Walking one minibinder across the surface of a UspA domain-containing protein

The target is a UspA domain-containing protein from the green alga Apatococcus.

Target sequence: MSKAVHRTLLVTVDQPEGSVRALDWTLKHIYRPGDTILFLHILPAAQGGSSFLASDPQHDELLNENLRCAIEEHLGQRAEALGARAEVSIAKGEGGDADSIGDIICRKAQEVEAALVVMAAHSKGSSVQHAVGAVTRHCTRHCTSTVLVMQQTA

Starting binder, 68 residues: QIIYVYLPEEMAERLEREAGRVAREYFRFLFGGNERLVEAALRAFRRAIEFDAYRRFRIDLADLGLDR

Backbone model:
Amino acid sequence: MSKAVHRTLLVTVDQPEGSVRALDWTLKHIYRPGDTILFLHILPAAQGGSSFLASDPQHDELLNENLRCAIEEHLGQRAEALGARAEVSIAKGEGGDADSIGDIICRKAQEVEAALVVMAAHSKGSSVQHAVGAVTRHCTRHCTSTVLVMQQTA
Amino acid sequence: QIIYVYLPEEMAERLEREAGRVAREYFRFLFGGNERLVEAALRAFRRAIEFDAYRRFRIDLADLGLDR
């Protein structure tokens, strides 16, 4: 039977180095022609402490567009060079806590019916790993899609 | 490089109940044509069932010759 089996592979974007490795691995070992790779980045709500920036919607939109362009340039074009269809989605976090960020990721994965959620766990000191680990733990417990966590070794 | 695979609870329960062919077909869906990954995932999943940890399992890519 001929089925157009379209998979969406959701790749969470946190830090460039970890995201590039996760993307490259996905392209090499998982990607198939016809797949869409969706890059999802969650803007932290931590800028809530900068009230004058929060009062300027044009400034927020400019920052958002710059981030989208950077993701498209560094990750999207890399995927498209190998024939993948790449999409970028940037969502704003409601809070800075891991549960709210993970909820956004899980909700997006369900919305696009992601076949797989790819997350990188990178250790470069205790603080960065701790924050990423909490979001990752939330997603592994709550996503309705299979979550693949790539452990980065030092 | 180590990869951890976390199955949704509903999927893990289904794969535990069904014949091994269902699990193999699902892992082929996840990993495409990379049969070494499919076989490694099957072995790791079966071991996870033995230790009552079937939602989560790990694959060491160095053991498969898929380094990096």

Every structure and every outcome described here was computed by a model; none of it was measured at the bench.

The first candidate carried a single mutation, Tyr4Glu, in the binder's first strand. It came out level with the parent, which at this point was the starting design, so the parent was kept. Tyr4 had packed against the target's Gln151 and paired backbone to backbone with the target's Val149. Glu4 gave up the side-chain packing but kept the backbone pairing, while binder residues Gln1 and Ile2 picked up new contacts with Gln151. The retained pairing probably explains why so large a change in side chain mattered so little.

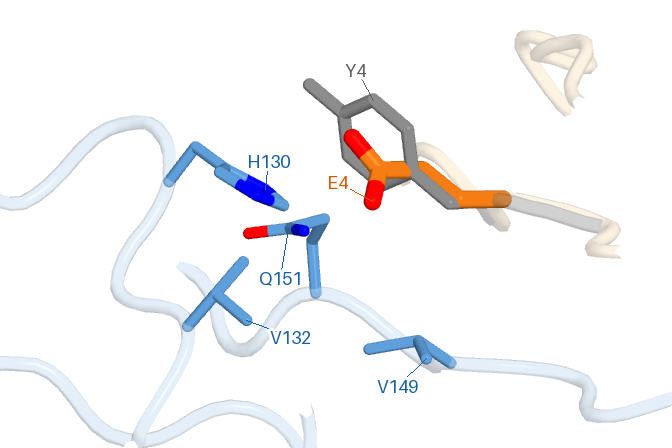
Tyr4Glu near the target's His130, Val132, Val149 and Gln151, with the old side chain in gray, the new one in orange and the target residues in blue. Each close-up shows one of several predicted models, with close polar atoms joined by dashes; the discussion ignores those that don't recur across predictions.

The next candidate combined Tyr26Glu and Leu30Ala, both in the binder's second helix, with Arg68Glu near the C-terminus. It fell behind the parent in the prediction and was dropped. Tyr26 had hydrogen-bonded to the target's Thr146, and Glu26 made no lasting contact. Ala30 kept its backbone hydrogen bond to the target's Arg7 but lost the packing that Leu30 had made on Thr146. Glu68 gained a backbone hydrogen bond to the target's Lys28, while Phe31 of the binder let go of the target's Ile30. With three mutations made together, the loss cannot be assigned to any one of them.

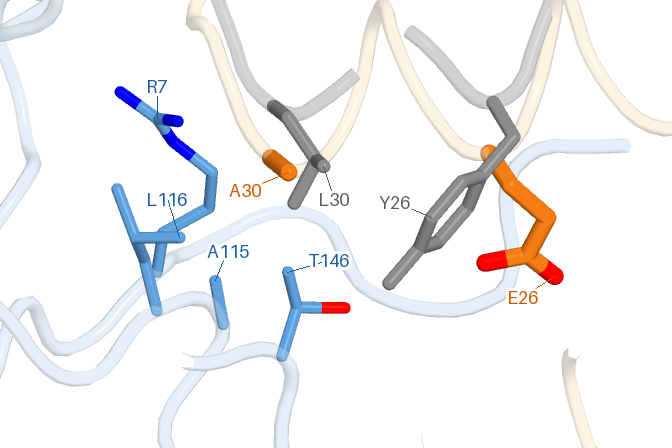
Tyr26Glu and Leu30Ala beside the target's Arg7, Ala115, Leu116 and Thr146.

Tyr26Met then tested position 26 by itself. This candidate also came out behind, and the parent stayed. The one recorded change was the loss of the hydrogen bond between Tyr26 and the target's Thr146; Met26 settled on nothing in its place. Methionine has no hydroxyl group with which to make such a bond, which is the likely reason for the drop.

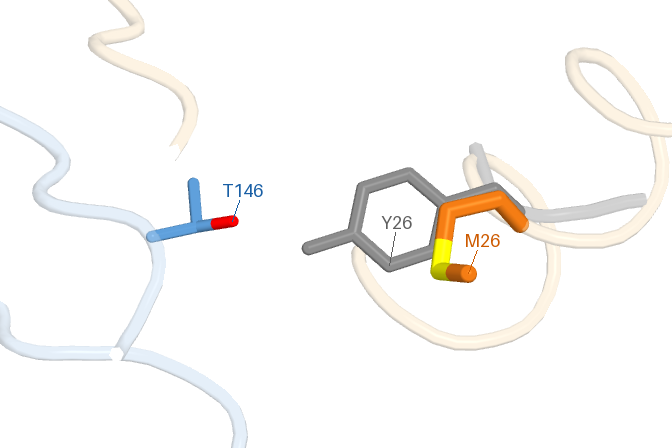
Tyr26Met beside the target's Thr146.

Tyr6Phe, in the first strand, removed only a hydroxyl group. The prediction put this candidate level with the parent, which was retained. Tyr6 had packed against the target's Thr140 and Val149 and paired through its backbone with Val147. Phe6 kept all of that and added contact with Val128. The hydroxyl therefore seems to matter little here, while the aromatic ring does the touching.

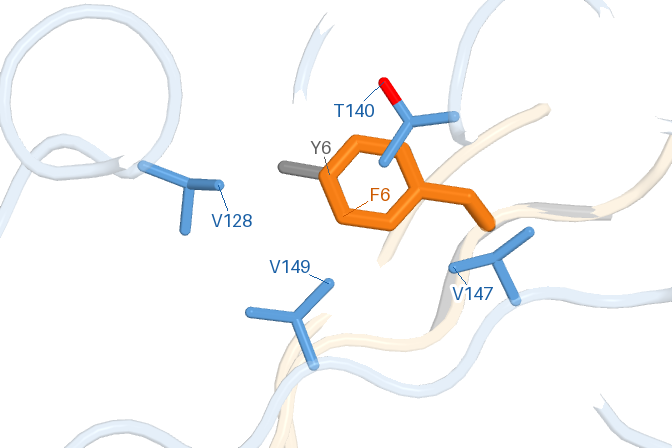
Tyr6Phe among the target's Val128, Thr140, Val147 and Val149.

Another candidate brought together Gln1Asp at the N-terminus, Leu37Tyr in the third helix and Leu66Gly in the C-terminal loop. It came out far behind, and none of the three was carried forward. Asp1, like Gln1 before it, made only light contact with the end of the target's last strand. Tyr37 exchanged Leu37's packing on the target's Trp25 for packing and a hydrogen bond on His29. Gly66, which has no side chain, lost the contact that Leu66 had made with His29. New contacts from the binder's Ile2 and Val5 did not make up the deficit. Any of the three mutations could be responsible.

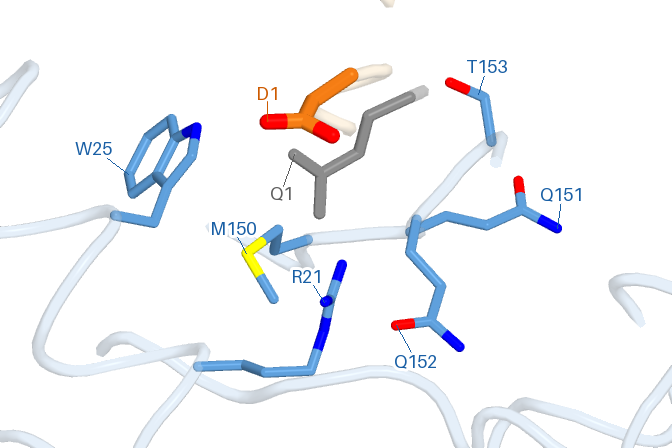
Gln1Asp near the target's Arg21, Trp25, Met150, Gln151, Gln152 and Thr153.

Next came Tyr6Leu in the first strand, Phe29Asp in the second helix and Leu66His in the C-terminal loop. This candidate, too, trailed the parent by a wide margin and was set aside. Leu6 kept its backbone pairing with the target's Val147 but no longer packed against Thr140 or Val149, touching Val135 instead. Asp29 formed a salt bridge with the target's Arg32, yet lost Phe29's packing on Arg7 and Ala115. His66 made no steady contact. The new salt bridge plainly did not rescue the set, though the harm cannot be divided among the mutations.

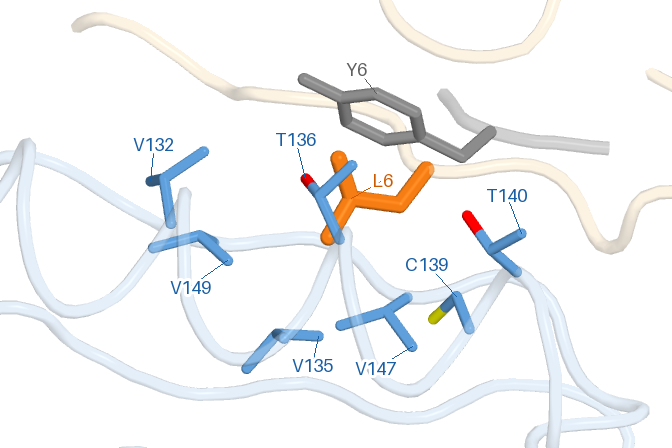
Tyr6Leu among the target's Val132, Val135, Thr136, Cys139, Thr140, Val147 and Val149.

Pro8His, just after the first strand, was then combined with Phe29Leu and Phe31Asn in the second helix. The candidate came out far behind, and the parent remained. In the parent, Pro8 packed against the target's Thr144, Ser145 and Thr146, Phe29 against Arg7 and Ala115, and Phe31 against Ile30. The model could not place the altered binder with confidence, so there are no new contacts to compare and no way to say which mutation did the damage.

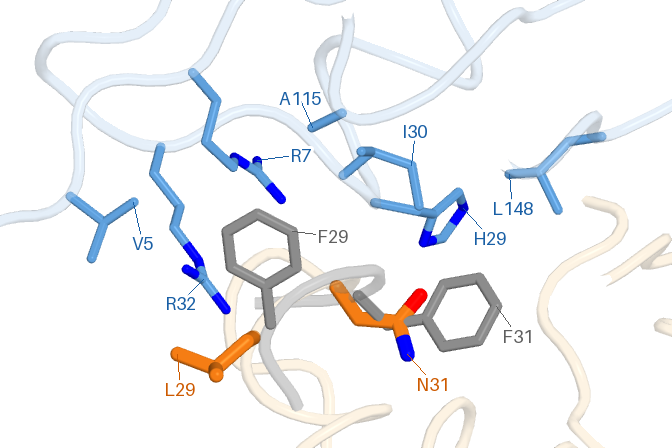
Phe29Leu and Phe31Asn near the target's Val5, Arg7, His29, Ile30, Arg32, Ala115 and Leu148.

Tyr6Glu returned to the first strand as a lone mutation. It landed far behind the parent in the prediction and was not kept. Glu6 still paired through its backbone with the target's Val147 and still touched Thr140, but the packing on Val149 was gone. A negative charge is probably a poor neighbor for the valines in this part of the target.

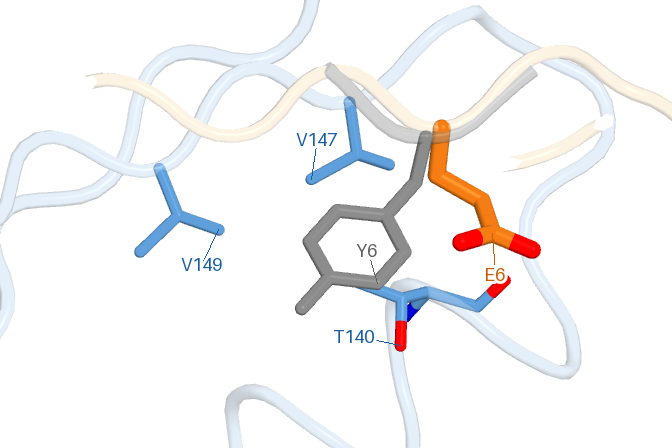
Tyr6Glu near the target's Thr140, Val147 and Val149.

In Arg55His, the mutation sat in a loop of the binder. There was essentially nothing between this candidate and the parent, and the parent was kept. Arg55's side chain had hydrogen-bonded to the backbone of the target's Thr140, while His55 made no steady contact. Phe31 of the binder gained packing on the target's Leu148, which may have offset the lost bond.

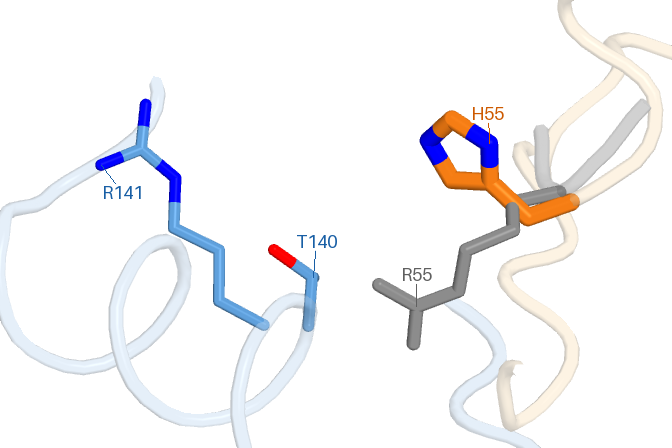
Arg55His near the target's Thr140 and Arg141.

Gln1Leu changed the binder's first residue. This candidate came out ahead and became the new parent, so Leu1 was carried forward. Gln1 had only grazed the target, whereas Leu1 packed against Trp25 and Met150 and made a backbone hydrogen bond to Thr153. Elsewhere, the binder's Ile2 packed on Thr153, and Leu66 and Arg68 formed backbone hydrogen bonds to the target's Trp25 and His29, respectively. A nonpolar side chain probably suits the greasy surface of Trp25 and Met150 better than a polar one.

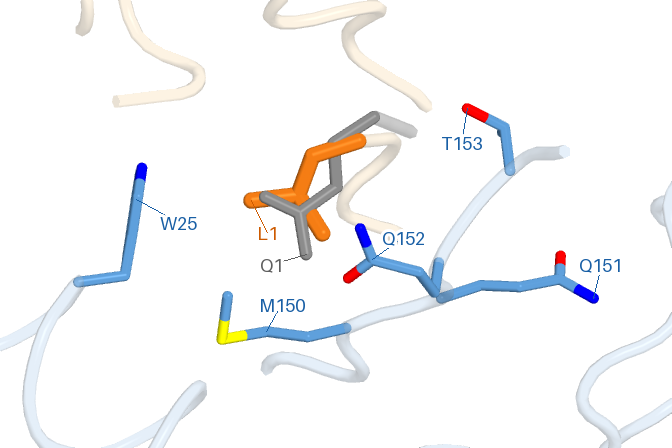
Gln1Leu near the target's Trp25, Met150, Gln151, Gln152 and Thr153.

Phe31Tyr, in the second helix, added a single hydroxyl group. Against the new parent the candidate fell far behind, and Phe31 stayed. Both side chains packed against the target's Ile30, so the listed contacts do not explain so large a drop. One possibility is that the added polar group is unwelcome beside a nonpolar isoleucine.

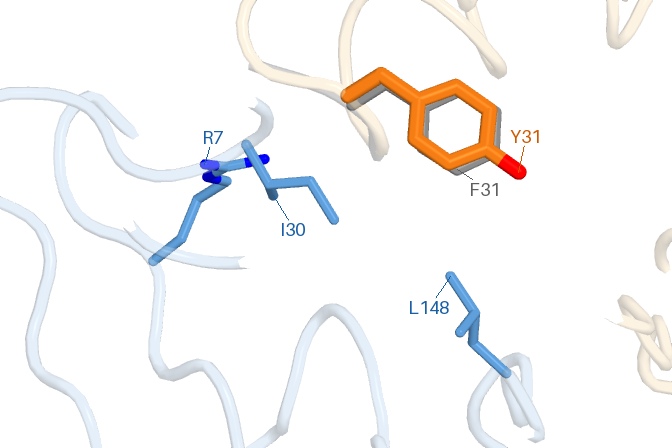
Phe31Tyr near the target's Arg7, Ile30 and Leu148.

Leu1Met and Ile3Leu, at the start of the binder, were tried together with Phe29His in the second helix. The candidate moved ahead of the parent, and all three mutations were carried forward. Met1 kept every contact Leu1 had made. Leu3 still packed on the target's Trp25 and Leu148 but lost Met150. His29 held on to Arg7 and Ala115, through packing and a backbone hydrogen bond to Arg7, while giving up contact with the target's Val5. The binder's own Val5 and Phe31 gained packing on the target's Leu148. The gain belongs to the set, and the contacts do not show how to share it out.

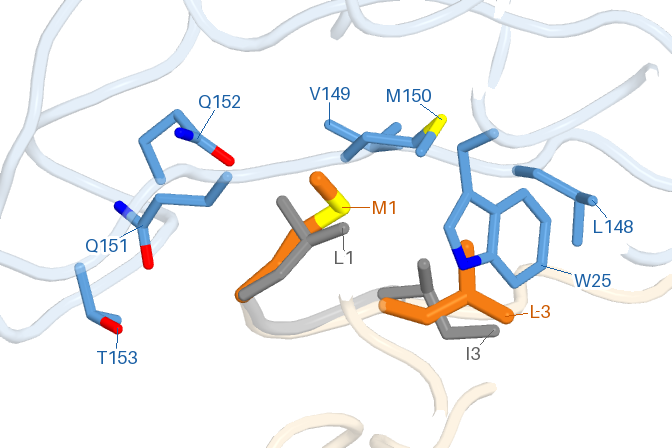
Leu1Met and Ile3Leu near the target's Trp25, Leu148, Val149, Met150, Gln151, Gln152 and Thr153.

Tyr4Glu then came back in the new parent, joined by Asp67Ser and Arg68Asn at the C-terminal end. The result was a tie, and the parent was unchanged. Tyr4 now packed against the target's Val128 and Gln151 and hydrogen-bonded to Gln151; Glu4 lost the packing but kept that bond and the backbone pairing with Val149. Ser67 made only slight contact with Trp25, as Asp67 had, and Asn68 preserved the backbone hydrogen bonds to Lys28 and His29. Met1 lost its packing on Trp25, at no evident cost in the prediction.

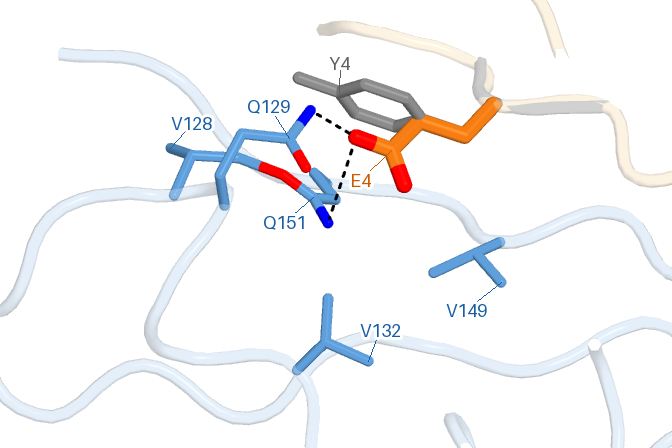
Tyr4Glu near the target's Val128, Gln129, Val132, Val149 and Gln151.

A further candidate joined Tyr6Met in the first strand, Tyr26Gly in the second helix and Arg55Trp in a loop. It dropped far behind the parent and was discarded. Met6 kept the backbone pairing with Val147 and the packing on Val149, but traded Thr140 for Val132. Gly26 lost the hydrogen bond to the target's Thr146, and Trp55 lost the one to the backbone of Thr140. The binder's Asn34 still hydrogen-bonded to His29, though no longer to its backbone. Losing Tyr26 may well have contributed, since Tyr26Met alone was also harmful, but the size of the drop cannot be pinned on one change.

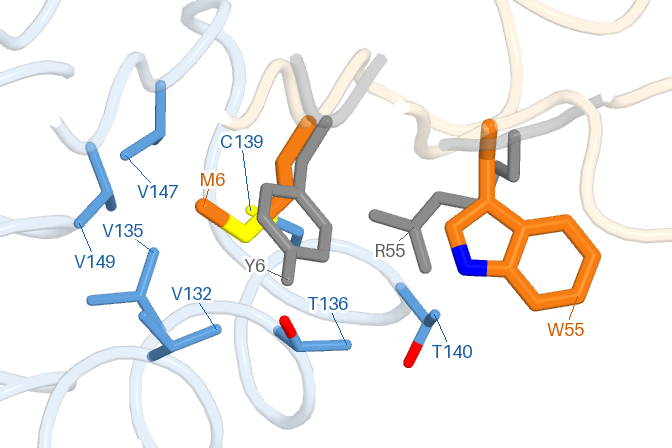
Tyr6Met and Arg55Trp near the target's Val132, Val135, Thr136, Cys139, Thr140, Val147 and Val149.

Leu7His, at the end of the first strand, was combined with His29Gln in the second helix and Gly32Trp in the loop that follows. The prediction placed this candidate far behind, and the parent stood. His29 had packed on the target's Arg7 and Ala115, while Leu7 and Gly32 had made only passing contact. The model gave no trustworthy placement for the altered binder, so its contacts cannot be read, and the blame remains shared.

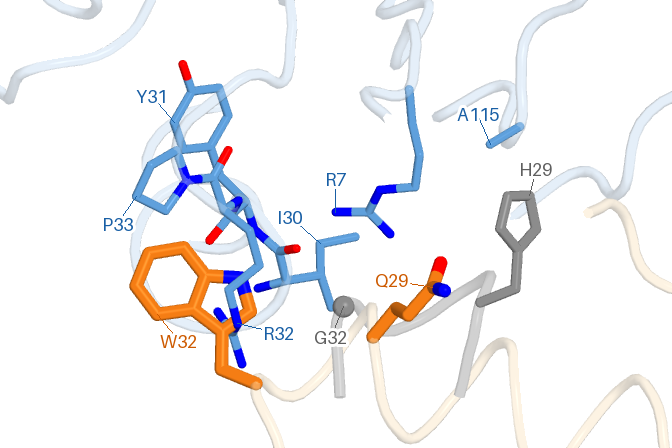
His29Gln and Gly32Trp, laid onto the earlier design's pose, near the target's Arg7, Ile30, Tyr31, Arg32, Pro33 and Ala115.

Gly32Trp was next made alone. The candidate came out behind, though not by the wide margin of the previous set, and Gly32 was kept. Trp32 gained packing on the target's Arg32, and Asn34 again exchanged its bond to the backbone of His29 for another bond to that residue. Replacing the smallest residue with the largest probably crowds this loop, despite the added contact.

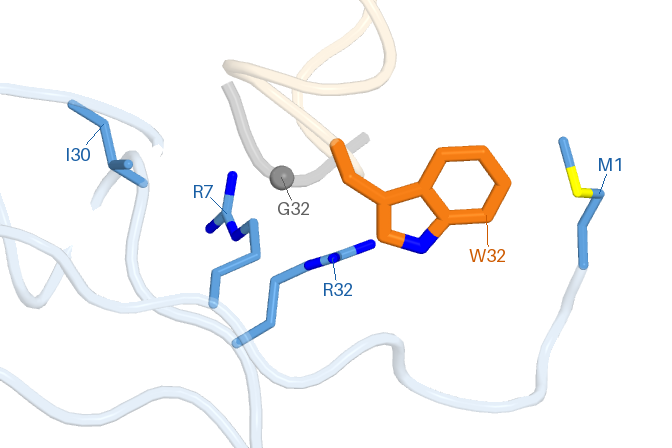
Gly32Trp near the target's Met1, Arg7, Ile30 and Arg32.

Tyr4Glu was finally tested alone in the current parent. Once more the two were level, and Tyr4 stayed. Glu4 lost contact with the target's Val128 and the hydrogen bond to Gln151, but still packed on Gln151 and kept the backbone pairing with Val149. That pairing, common to every version of this mutation, again seems to be the part that counts.

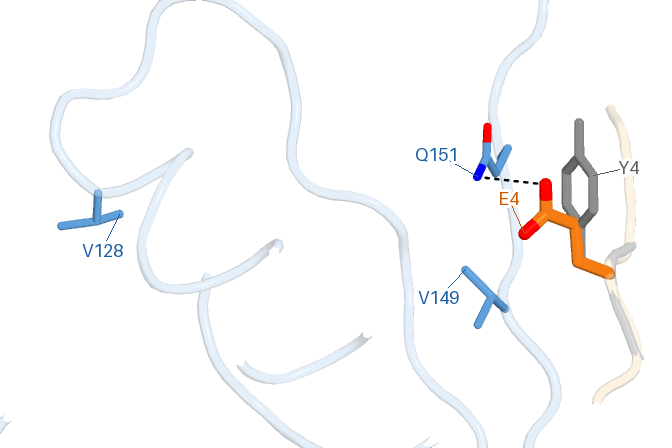
Tyr4Glu near the target's Val128, Val149 and Gln151.

The overall best was therefore the parent that had stood since Leu1Met, Ile3Leu and Phe29His were adopted. It differs from the starting design by Gln1Met, Ile3Leu and Phe29His, and it came out ahead of that design in the prediction.

Final binder: MILYVYLPEEMAERLEREAGRVAREYFRHLFGGNERLVEAALRAFRRAIEFDAYRRFRIDLADLGLDR

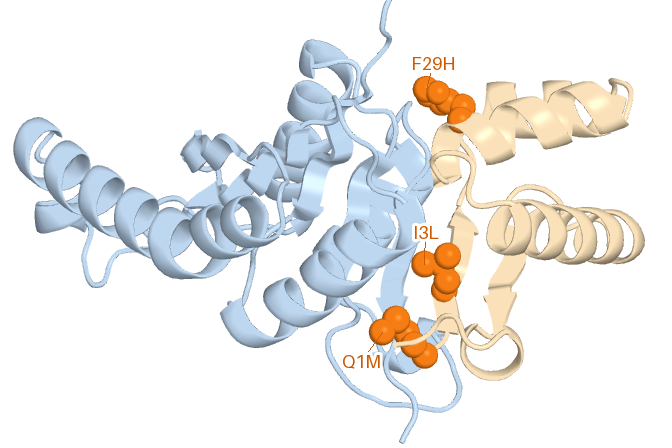
The whole final complex, with the target in pale blue, the binder in pale orange and the side chains that differ from the start as orange spheres.

Taken together, the predictions favor a binder whose first strand pairs with the target's last strand, from Val147 to Gln151, and whose second helix sits over Arg7, Ala115 and Thr146. Position 1 wants a nonpolar side chain, leucine or methionine, to cover Trp25 and Met150. Position 6 wants an aromatic ring: phenylalanine matched tyrosine, and glutamate alone was very costly. Leucine and methionine appeared there only in sets that did badly, so the case against them is weaker. Position 26 wants tyrosine, for its hydrogen bond to Thr146. Position 31 wants phenylalanine, since even tyrosine was heavily penalized, for reasons the contacts leave open.

Position 29 favors a ring that can lie on Arg7 and Ala115. Phenylalanine and histidine both served, while aspartate, leucine and glutamine appeared only in failing sets. Leu37 and Leu66 are best left alone on similar, indirect evidence. Positions 4 and 55 are forgiving: glutamate at 4 and histidine at 55 cost nothing noticeable, so they offer room to adjust other properties. What to avoid is a charge at position 6, a bulky residue in place of Gly32, and the assumption that a new contact, even a salt bridge, will repay the loss of a well-packed side chain.